Biochemist: The target is a putative ATP-dependent zinc protease domain-containing protein from Actinomycetes.

Target sequence: MPTPHSSSPSAVAGWREWVRLPGLGVGPVKAKLDTGARTSALHAFDLEEFERDGAPWVRFSVHPWQRSAEDAVLVESPVHDRRTVRSSTGHAQERIVVLTEIELLGQTVSTEVTLTRRDEMGFRMLVGREALRQGFLVDSGRSYLGGRPPRKVRRKNRGRAEAAVDGPA

Starting binder sequence: EKLNEFKVIVVHNGKTYTFKVDVWIYKEDGETDLYVTIWLYDGKGNYIVIYDVEIFSSDYNLVYDVVDEVVKYVLSQ

Backbone model:
Amino acid sequence: MPTPHSSSPSAVAGWREWVRLPGLGVGPVKAKLDTGARTSALHAFDLEEFERDGAPWVRFSVHPWQRSAEDAVLVESPVHDRRTVRSSTGHAQERIVVLTEIELLGQTVSTEVTLTRRDEMGFRMLVGREALRQGFLVDSGRSYLGGRPPRKVRRKNRGRAEAAVDGPA
Amino acid sequence: EKLNEFKVIVVHNGKTYTFKVDVWIYKEDGETDLYVTIWLYDGKGNYIVIYDVEIFSSDYNLVYDVVDEVVKYVLSQ
């Protein structure tokens, strides 16, 4: 009796990838793939909660580029859950969770994504193991196995770094 | 893809900071671009990524400029 193909073939991702969030209408963003984090996280700006048809909703902006507000996307989504995270100072911080699709390596998975107000140092998004378990292995020695946006598009992610690197004379 | 790896160790105000710098090279459509990933030692056996940037150049001297900028930023915190 042959072994069933019940396990999906795993795609190999690098430790960093360009991903899309089609459920939010967000184009490519640079993400860190982190098997040590359970739940994915997305850097969100201008978070506002509201109610629609008796249900909790959240409105926020996603900035796809690390050094620019260009191409920002306003998103409205139902609140899927709320999770409490404690800071290093012991202060509890509640994070809103949305359920949305992540497109990674040409595959789309539905997963929970927490909304964070904090920058993750060069990454707009963290893809956690609950998303990764749906068909991905992470190769810590490789990057961008799903490809990269065109160079012209990627320069938006750098912004005007050339001026910033030079600094004031 | 990884071209080089090196460490930068700085003592500042009695504290030792150990940065690991990974330099990556990518070639596509006649363009050669460097990427820099900078990790900071957490004091507990782990390196945590603190910066990740594409340089849009093959000029390796720009790697050192990025590293210097990030180190100065961390030390100013």
């Amino acid at each position: 009796m042959p072994t069933p193909h019940s396990s999906s073939p795993s795609a190999v991702a690098g430790w960093r990838e360009w991903v899309r969030l089609p459920g939010l209408g967000v184009g490519p963003v640079k993400a860190k793939l982190d098997t040590g984090a359970r739940t994915s996280a997305l850097h969100a700006f201008d978070l506002e909660e509201f109610e629609r048809d008796g249900a909790p909703w959240v409105r926020f902006s996603v900035h796809p580029w690390q050094r620019s507000a260009e191409d920002a996307v306003l998103v409205e989504s139902p609140v899927h859950d709320r999770r409490t995270v404690r800071s290093s100072t012991g202060h509890a911080q509640e994070r809103i969770v949305v359920l949305t699709e992540i497109e990674l390596l040409g595959q789309t998975v539905s997963t929970e994504v927490t909304l964070t107000r904090r920058d993750e140092m060069g990454f707009r998004m963290l893809v956690g193991r609950e998303a990764l378990r749906q068909g991905f292995l992470v190769d810590s020695g490789r990057s961008y196995l799903g490809g990269r946006p065109p160079r012209k598009v990627r320069r938006k992610n750098r912004g005007r770094a050339e001026a910033a690197v030079d600094g004031p004379a | 893809e990884k071209l080089n790896e090196f460490k930068v160790i700085v003592v500042h105000n009695g504290k030792t900071y150990t940065f690991k710098v990974d330099v990556w090279i990518y070639k596509e459509d006649g363009e050669t671009d460097l990427y820099v990933t900078i990790w900071l030692y957490d004091g507990k056996g782990n390196y945590i990524v603190i910066y990740d940037v594409e340089i849009f150049s093959s000029d390796y001297n720009l790697v050192y400029d990025v590293v210097d900028e990030v180190v100065k930023y961390v030390l100013s915190q």

Structural biologist: All the structures and outcomes we discuss are computed predictions, and none is a measurement.

Biochemist: What does p.Tyr26Asp, on the binder's second strand, do?

Structural biologist: It is predicted to be advantageous and enters the working design. The tyrosine hydrogen-bonds to target Ser143 and lies against Tyr144 and Arg148. Aspartate trades these for a salt bridge to Arg148, and the binder shifts, losing some other contacts while its Val49 reaches target Trp15. Either the charge or the reduced bulk could be responsible.

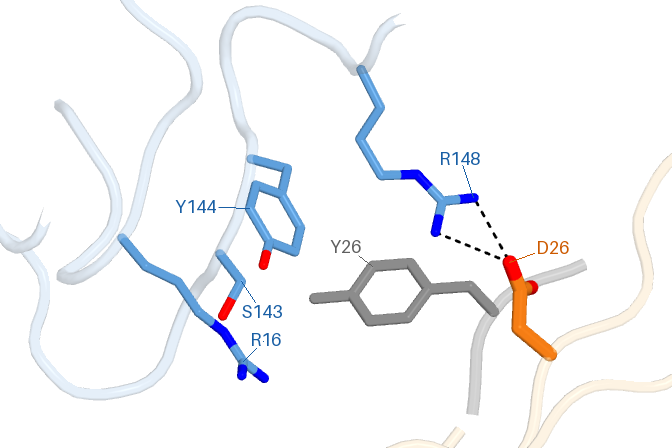
The p.Tyr26Asp edit near target Ser143, Tyr144 and Arg148, with the old side chain gray, the new one orange and target residues blue. The close-ups each come from a single predicted structure, whose polar contacts are dashed; the description keeps to bonds found in a majority of the models.

Biochemist: And p.Ile50Asp with p.Glu54Ile, both on strand four?

Structural biologist: The pair is expected to hurt badly and is dropped. Ile50 only grazes target Met121, while Glu54 forms a salt bridge with target Arg154. The variant has no reliable placement, perhaps because isoleucine cannot pair with arginine, though the new charge at 50 may also matter.

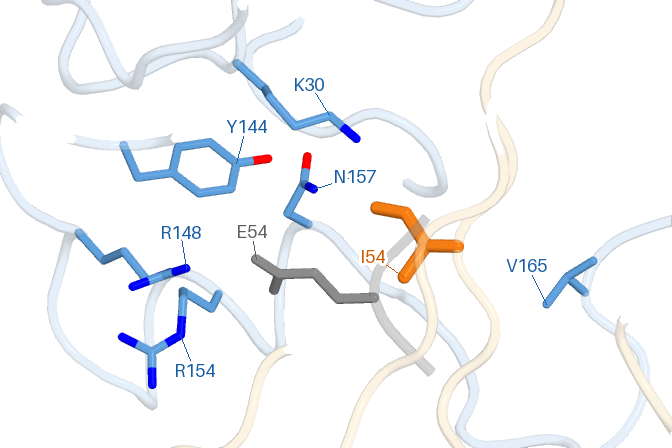
The p.Glu54Ile edit with target Arg148 and Arg154.

Biochemist: What about p.Leu62Phe and p.Glu69Ile in the binder's helix?

Structural biologist: They are disfavored by the calculation, so neither stays. Position 62 makes no consistent target contact either way. Glu69 rests against target Ala169, whereas isoleucine just brushes Arg67. Binder Thr37 also loses target Trp15, while binder Tyr35 regains Tyr144. These changes offer no clear explanation.

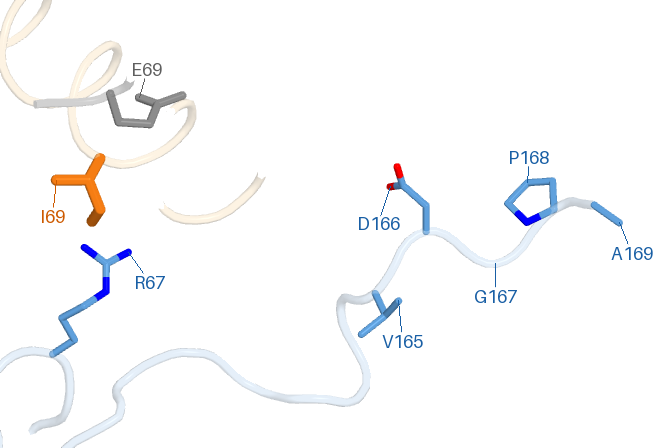
The p.Glu69Ile edit with target Arg67 and Ala169.

Biochemist: How does the round with p.Ile50Tyr and p.Glu54Tyr go?

Structural biologist: It is predicted to diminish binding sharply and is discarded. No dependable pose emerges. Tyrosine removes the charge that pairs with target Arg154 and adds bulk near target Met121, and either could be the problem.

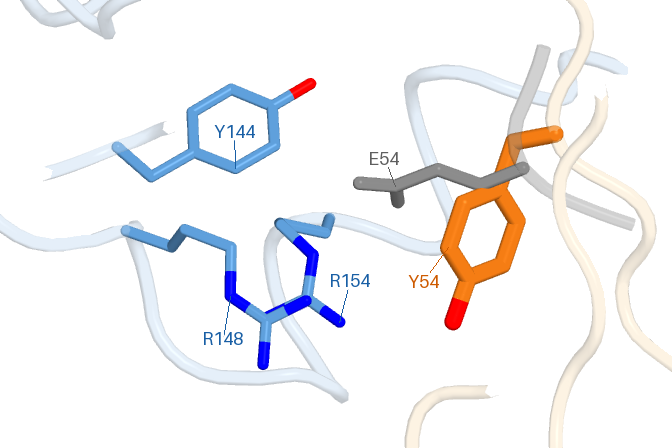
The p.Glu54Tyr edit, overlaid on the earlier pose, with target Tyr144, Arg148 and Arg154.

Biochemist: Next, p.Asp26Ile with p.Glu31Tyr?

Structural biologist: Together they are predicted to be helpful, and both are kept. Ile26 only skims target Arg148, so the aspartate's salt bridge appears dispensable. Tyr31, on strand three, lies against target Arg151 as the glutamate does, and aromatic rings often suit arginine's flat end. Binder Tyr35 gives up its hydrogen bond to Arg148, bonds to target Tyr144 instead, and nestles against that residue and Arg16. That rearrangement may contribute, but neither edit can be credited alone.

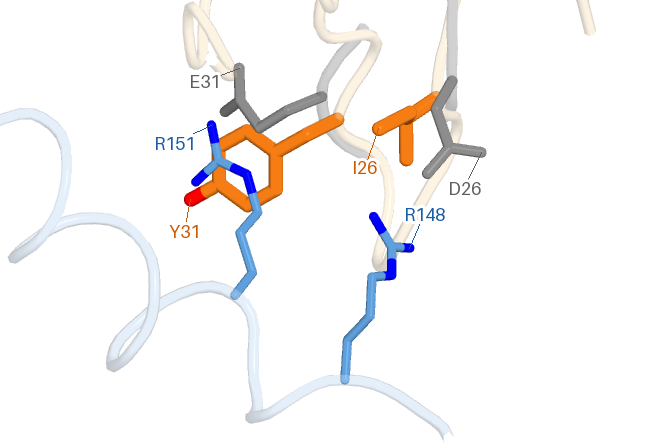
The p.Glu31Tyr and p.Asp26Ile edits with target Arg148 and Arg151.

Biochemist: What happens with p.Glu28Leu and p.Tyr35Trp?

Structural biologist: They are predicted to be very damaging and are left out. Glu28, on strand two, forms salt bridges with target Arg148 and Arg154, which leucine cannot do. On strand three, tryptophan lacks Tyr35's hydroxyl and may be too large for its place by target Arg16 and Tyr144. The resulting pose is too uncertain to read.

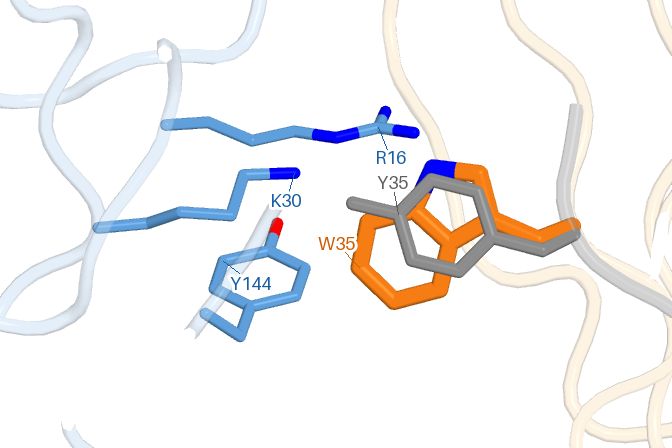
The p.Tyr35Trp edit, overlaid on the earlier pose, with target Arg16, Lys30 and Tyr144.

Biochemist: And p.Glu54Met with p.Phe56Tyr?

Structural biologist: That pair is strongly disfavored by the calculation, so the working design stands. Here Glu54 pairs with target Arg148 and Arg154, and Phe56, in a loop, sits against Arg151, Arg154, Arg155 and Arg158 of a target helix. The variant finds no convincing pose. All three uncharged replacements at 54 fare badly, which suggests the acid matters, although each comes with a second edit.

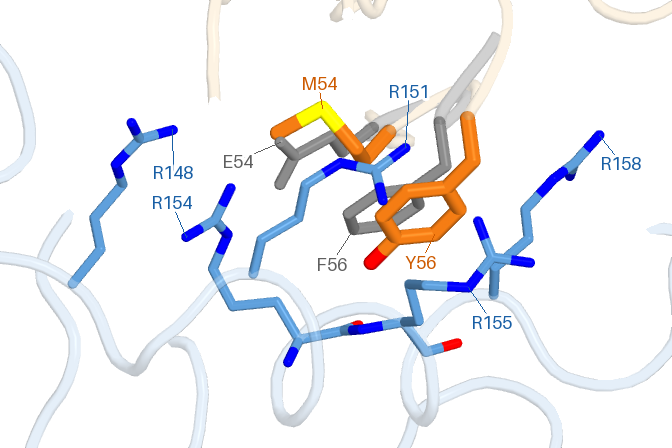
The p.Phe56Tyr and p.Glu54Met edits, overlaid on the earlier pose, with target Arg148, Arg151, Arg154, Arg155 and Arg158.

Biochemist: What do p.Glu28Tyr and p.Glu69Met give?

Structural biologist: They are expected to hurt considerably and are rejected. Met69 touches target Val165 just as the glutamate does. Tyr28, however, loses the salt bridges to target Arg148 and Arg154 and the contact with Arg151, and binder Glu54 lets go of Arg148. This points toward position 28, without isolating it.

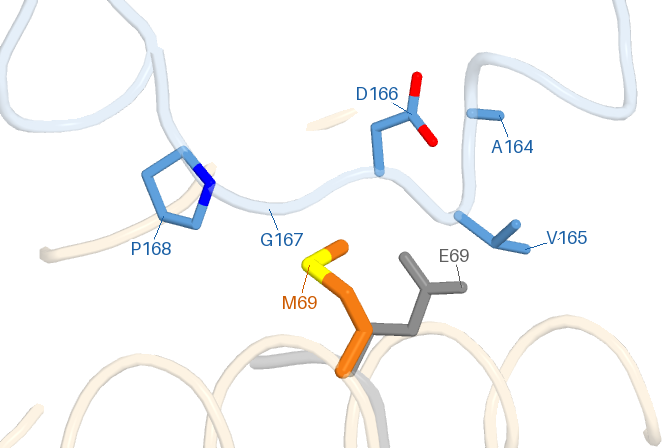
The p.Glu69Met edit with target Val165 and its neighbors.

Biochemist: How about p.Tyr35Asn with p.Asp52Lys?

Structural biologist: This round is predicted to be severely harmful and is not retained. Asp52, on strand four, forms salt bridges with target Arg16 and Lys30, makes a backbone hydrogen bond to Lys30 and touches Phe123. Lysine would probably be repelled there, and asparagine removes the ring lying against target Arg16 and Tyr144. No trustworthy pose remains.

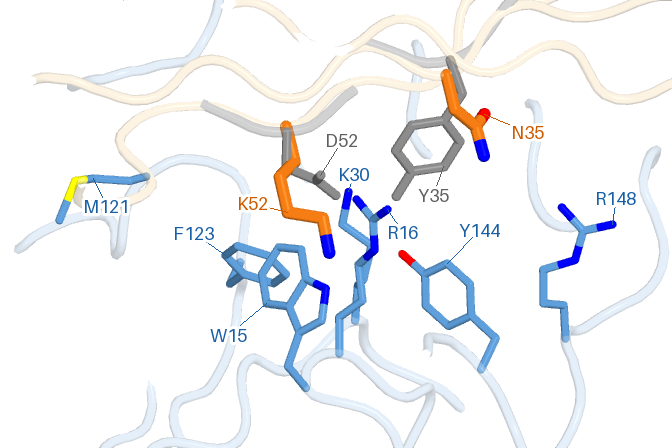
The p.Asp52Lys and p.Tyr35Asn edits, overlaid on the earlier pose, with target Arg16, Lys30, Phe123 and Tyr144.

Biochemist: And p.Thr37Ile with p.Glu69Trp?

Structural biologist: They are predicted to diminish binding greatly, so neither is adopted. Thr37, on strand three, leans on target Trp15 and hydrogen-bonds to Arg16, while Glu69 touches target Val165. The variant cannot be placed with confidence. Isoleucine keeps threonine's branching but lacks its hydroxyl, a plausible cause, though the bulky tryptophan may share the blame.

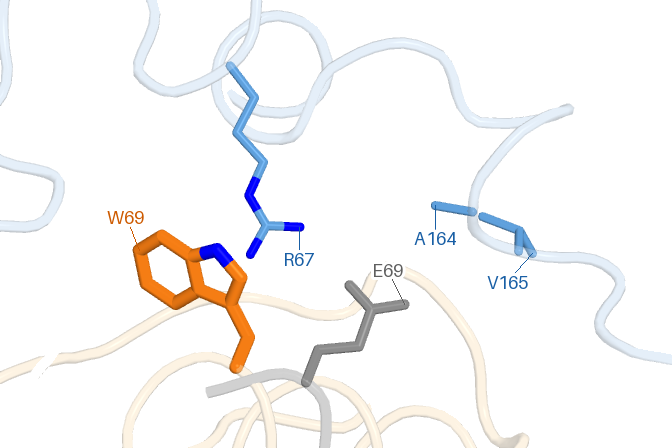
The p.Glu69Trp edit with target Arg67, Ala164 and Val165.

Biochemist: What comes of p.Trp24Ser and p.Ile50Val?

Structural biologist: They are favored by the calculation and join the working design. Trp24, on strand two, is only in glancing contact with target Arg16, and serine makes no lasting contact. Val50 grazes target Met121 as isoleucine does. Binder Tyr51 gains contact with target Gly122, while binder Glu28 and Glu54 both lose their salt bridges to Arg148. The contacts do not readily explain the gain, but those bridges look less important than the ones to Arg154.

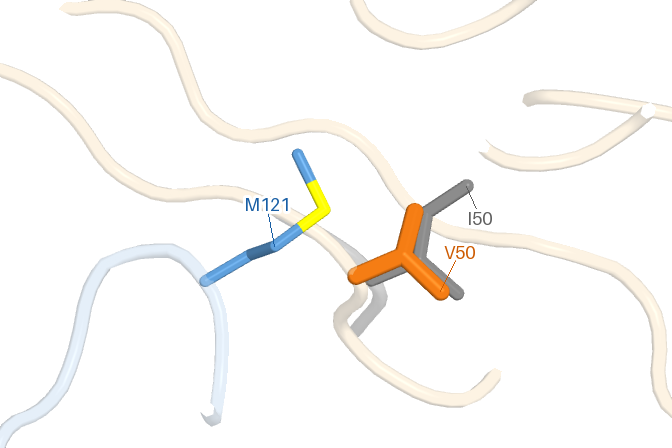
The p.Ile50Val edit with target Met121.

Biochemist: Then p.Tyr51Asn with p.Val70Ala?

Structural biologist: This pair is predicted to boost binding and is carried forward. On strand four, Tyr51 lies against target Met121 and Gly122, and asparagine keeps only Met121. In the helix, alanine gives up Val70's faint contact with Met121. Binder Val53 now meets target Arg158, so less bulk may let the binder settle better.

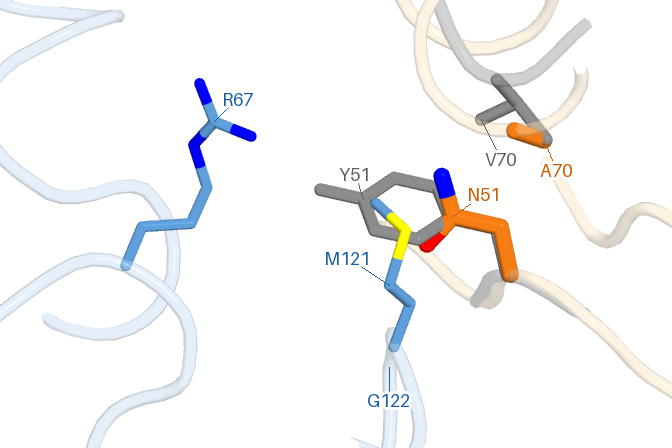
The p.Tyr51Asn and p.Val70Ala edits with target Arg67, Met121 and Gly122.

Biochemist: What about p.Tyr31Asp and p.Tyr73Trp?

Structural biologist: They are predicted to be tolerated, with essentially no change, and the working design stays as it is. Asp31 keeps the contact with target Arg151 and adds a salt bridge. In the helix, Trp73 rests on target Met121 as tyrosine does, and binder Glu69 also reaches Met121. Extra contacts need not bring an advantage.

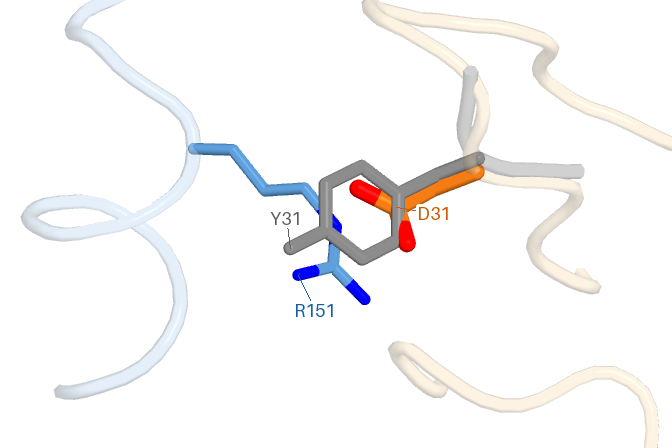
The p.Tyr31Asp edit with target Arg151.

Biochemist: And p.Tyr31Lys with p.Glu69Tyr?

Structural biologist: These are predicted to be harmful and are set aside. Lys31 still touches target Arg151, but brings like charges together. Tyr69 exchanges the glutamate's current salt bridge to target Arg67 for contact with Met121, and binder Val53 loses target Arg158. Both edits make the binder less negative, which may suit this basic surface poorly.

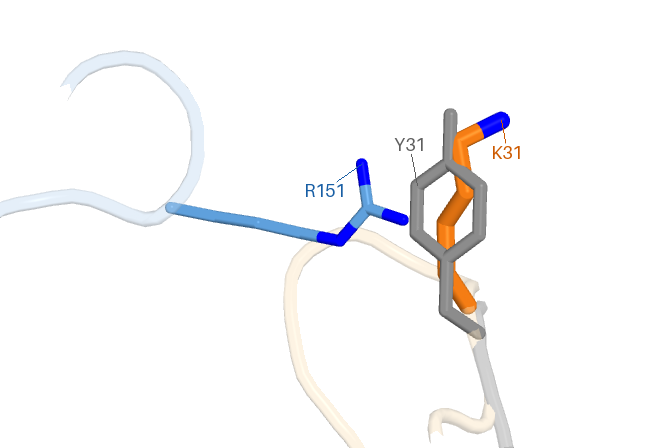
The p.Tyr31Lys edit with target Arg151.

Biochemist: What does p.Phe56Gly do alone?

Structural biologist: It is predicted to be highly damaging, so phenylalanine stays. Without the ring against target Arg151, Arg154, Arg155 and Arg158, the binder adopts a different pose, with Gly56 making a backbone hydrogen bond to target Ser143. The ring probably anchors the binder on that helix, and glycine may also loosen the loop.

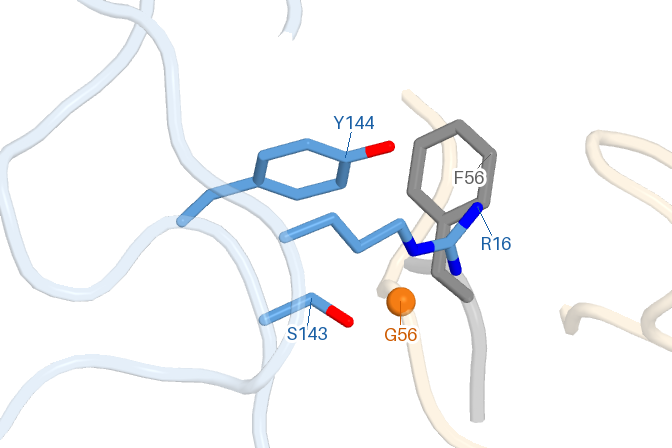
The p.Phe56Gly edit, with the old binder overlaid on the new pose, near target Arg16, Ser143 and Tyr144.

Biochemist: And p.Asp52Asn with p.Tyr73Val?

Structural biologist: They are expected to hurt substantially and are not kept. Asn52 hydrogen-bonds to target Arg16, Lys30, Tyr144 and the Gly122 backbone, but cannot form aspartate's salt bridges. Val73 still touches target Met121, and binder Val50 settles against it, while binder Asn51 loses it and binder Tyr35 loses its hydrogen bond to Lys30. Neutral hydrogen bonds seem a poor substitute for the charge, though shrinking residue 73 may contribute.

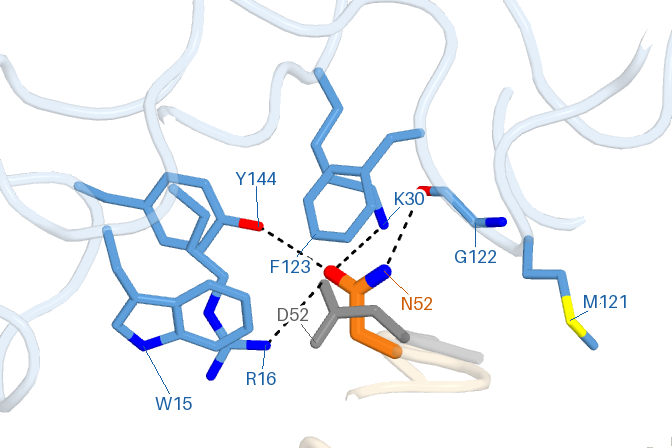
The p.Asp52Asn edit with target Arg16, Lys30, Gly122, Phe123 and Tyr144.

Biochemist: Which design comes out best overall?

Structural biologist: The one carrying p.Trp24Ser, p.Tyr26Ile, p.Glu31Tyr, p.Ile50Val, p.Tyr51Asn and p.Val70Ala. It is strongly favored over the start, and its interface is predicted with confidence.

Final binder sequence: EKLNEFKVIVVHNGKTYTFKVDVSIIKEDGYTDLYVTIWLYDGKGNYIVVNDVEIFSSDYNLVYDVVDEAVKYVLSQ

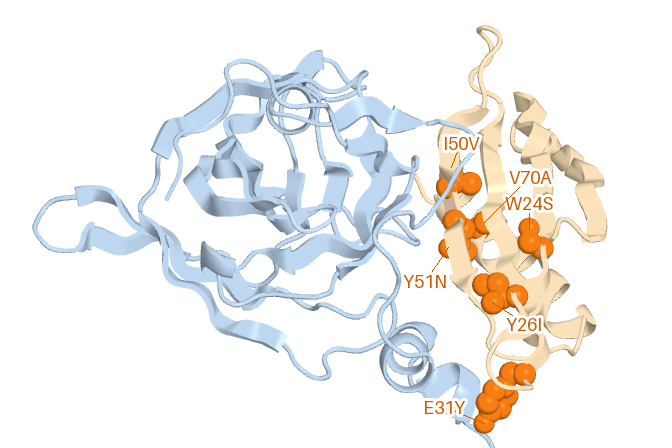
The whole final complex, with the target pale blue, the binder pale orange and side chains that differ from the start as orange spheres.

Biochemist: So what does this target want from a binder?

Structural biologist: The predictions favor acids facing its basic residues: binder Asp52 for target Arg16 and Lys30, and binder Glu28 and Glu54 for Arg154. They also favor binder Phe56 against the arginine-rich helix, the ring and hydroxyl of Tyr35 by target Tyr144, and the small, polar Thr37 by target Trp15 and Arg16. Of these, only Phe56 is tested alone. Binder Asp33, paired with target Arg151, and Trp39 and Val49, against target Trp15, are never varied.

The calculations accept smaller side chains at binder positions 24, 26, 50, 51 and 70, and tyrosine or an acid at 31. They argue against neutralizing the acids at 28, 52 and 54, replacing Glu69 with a hydrophobic residue, placing lysine opposite the target's positive charges, or removing the ring at 56.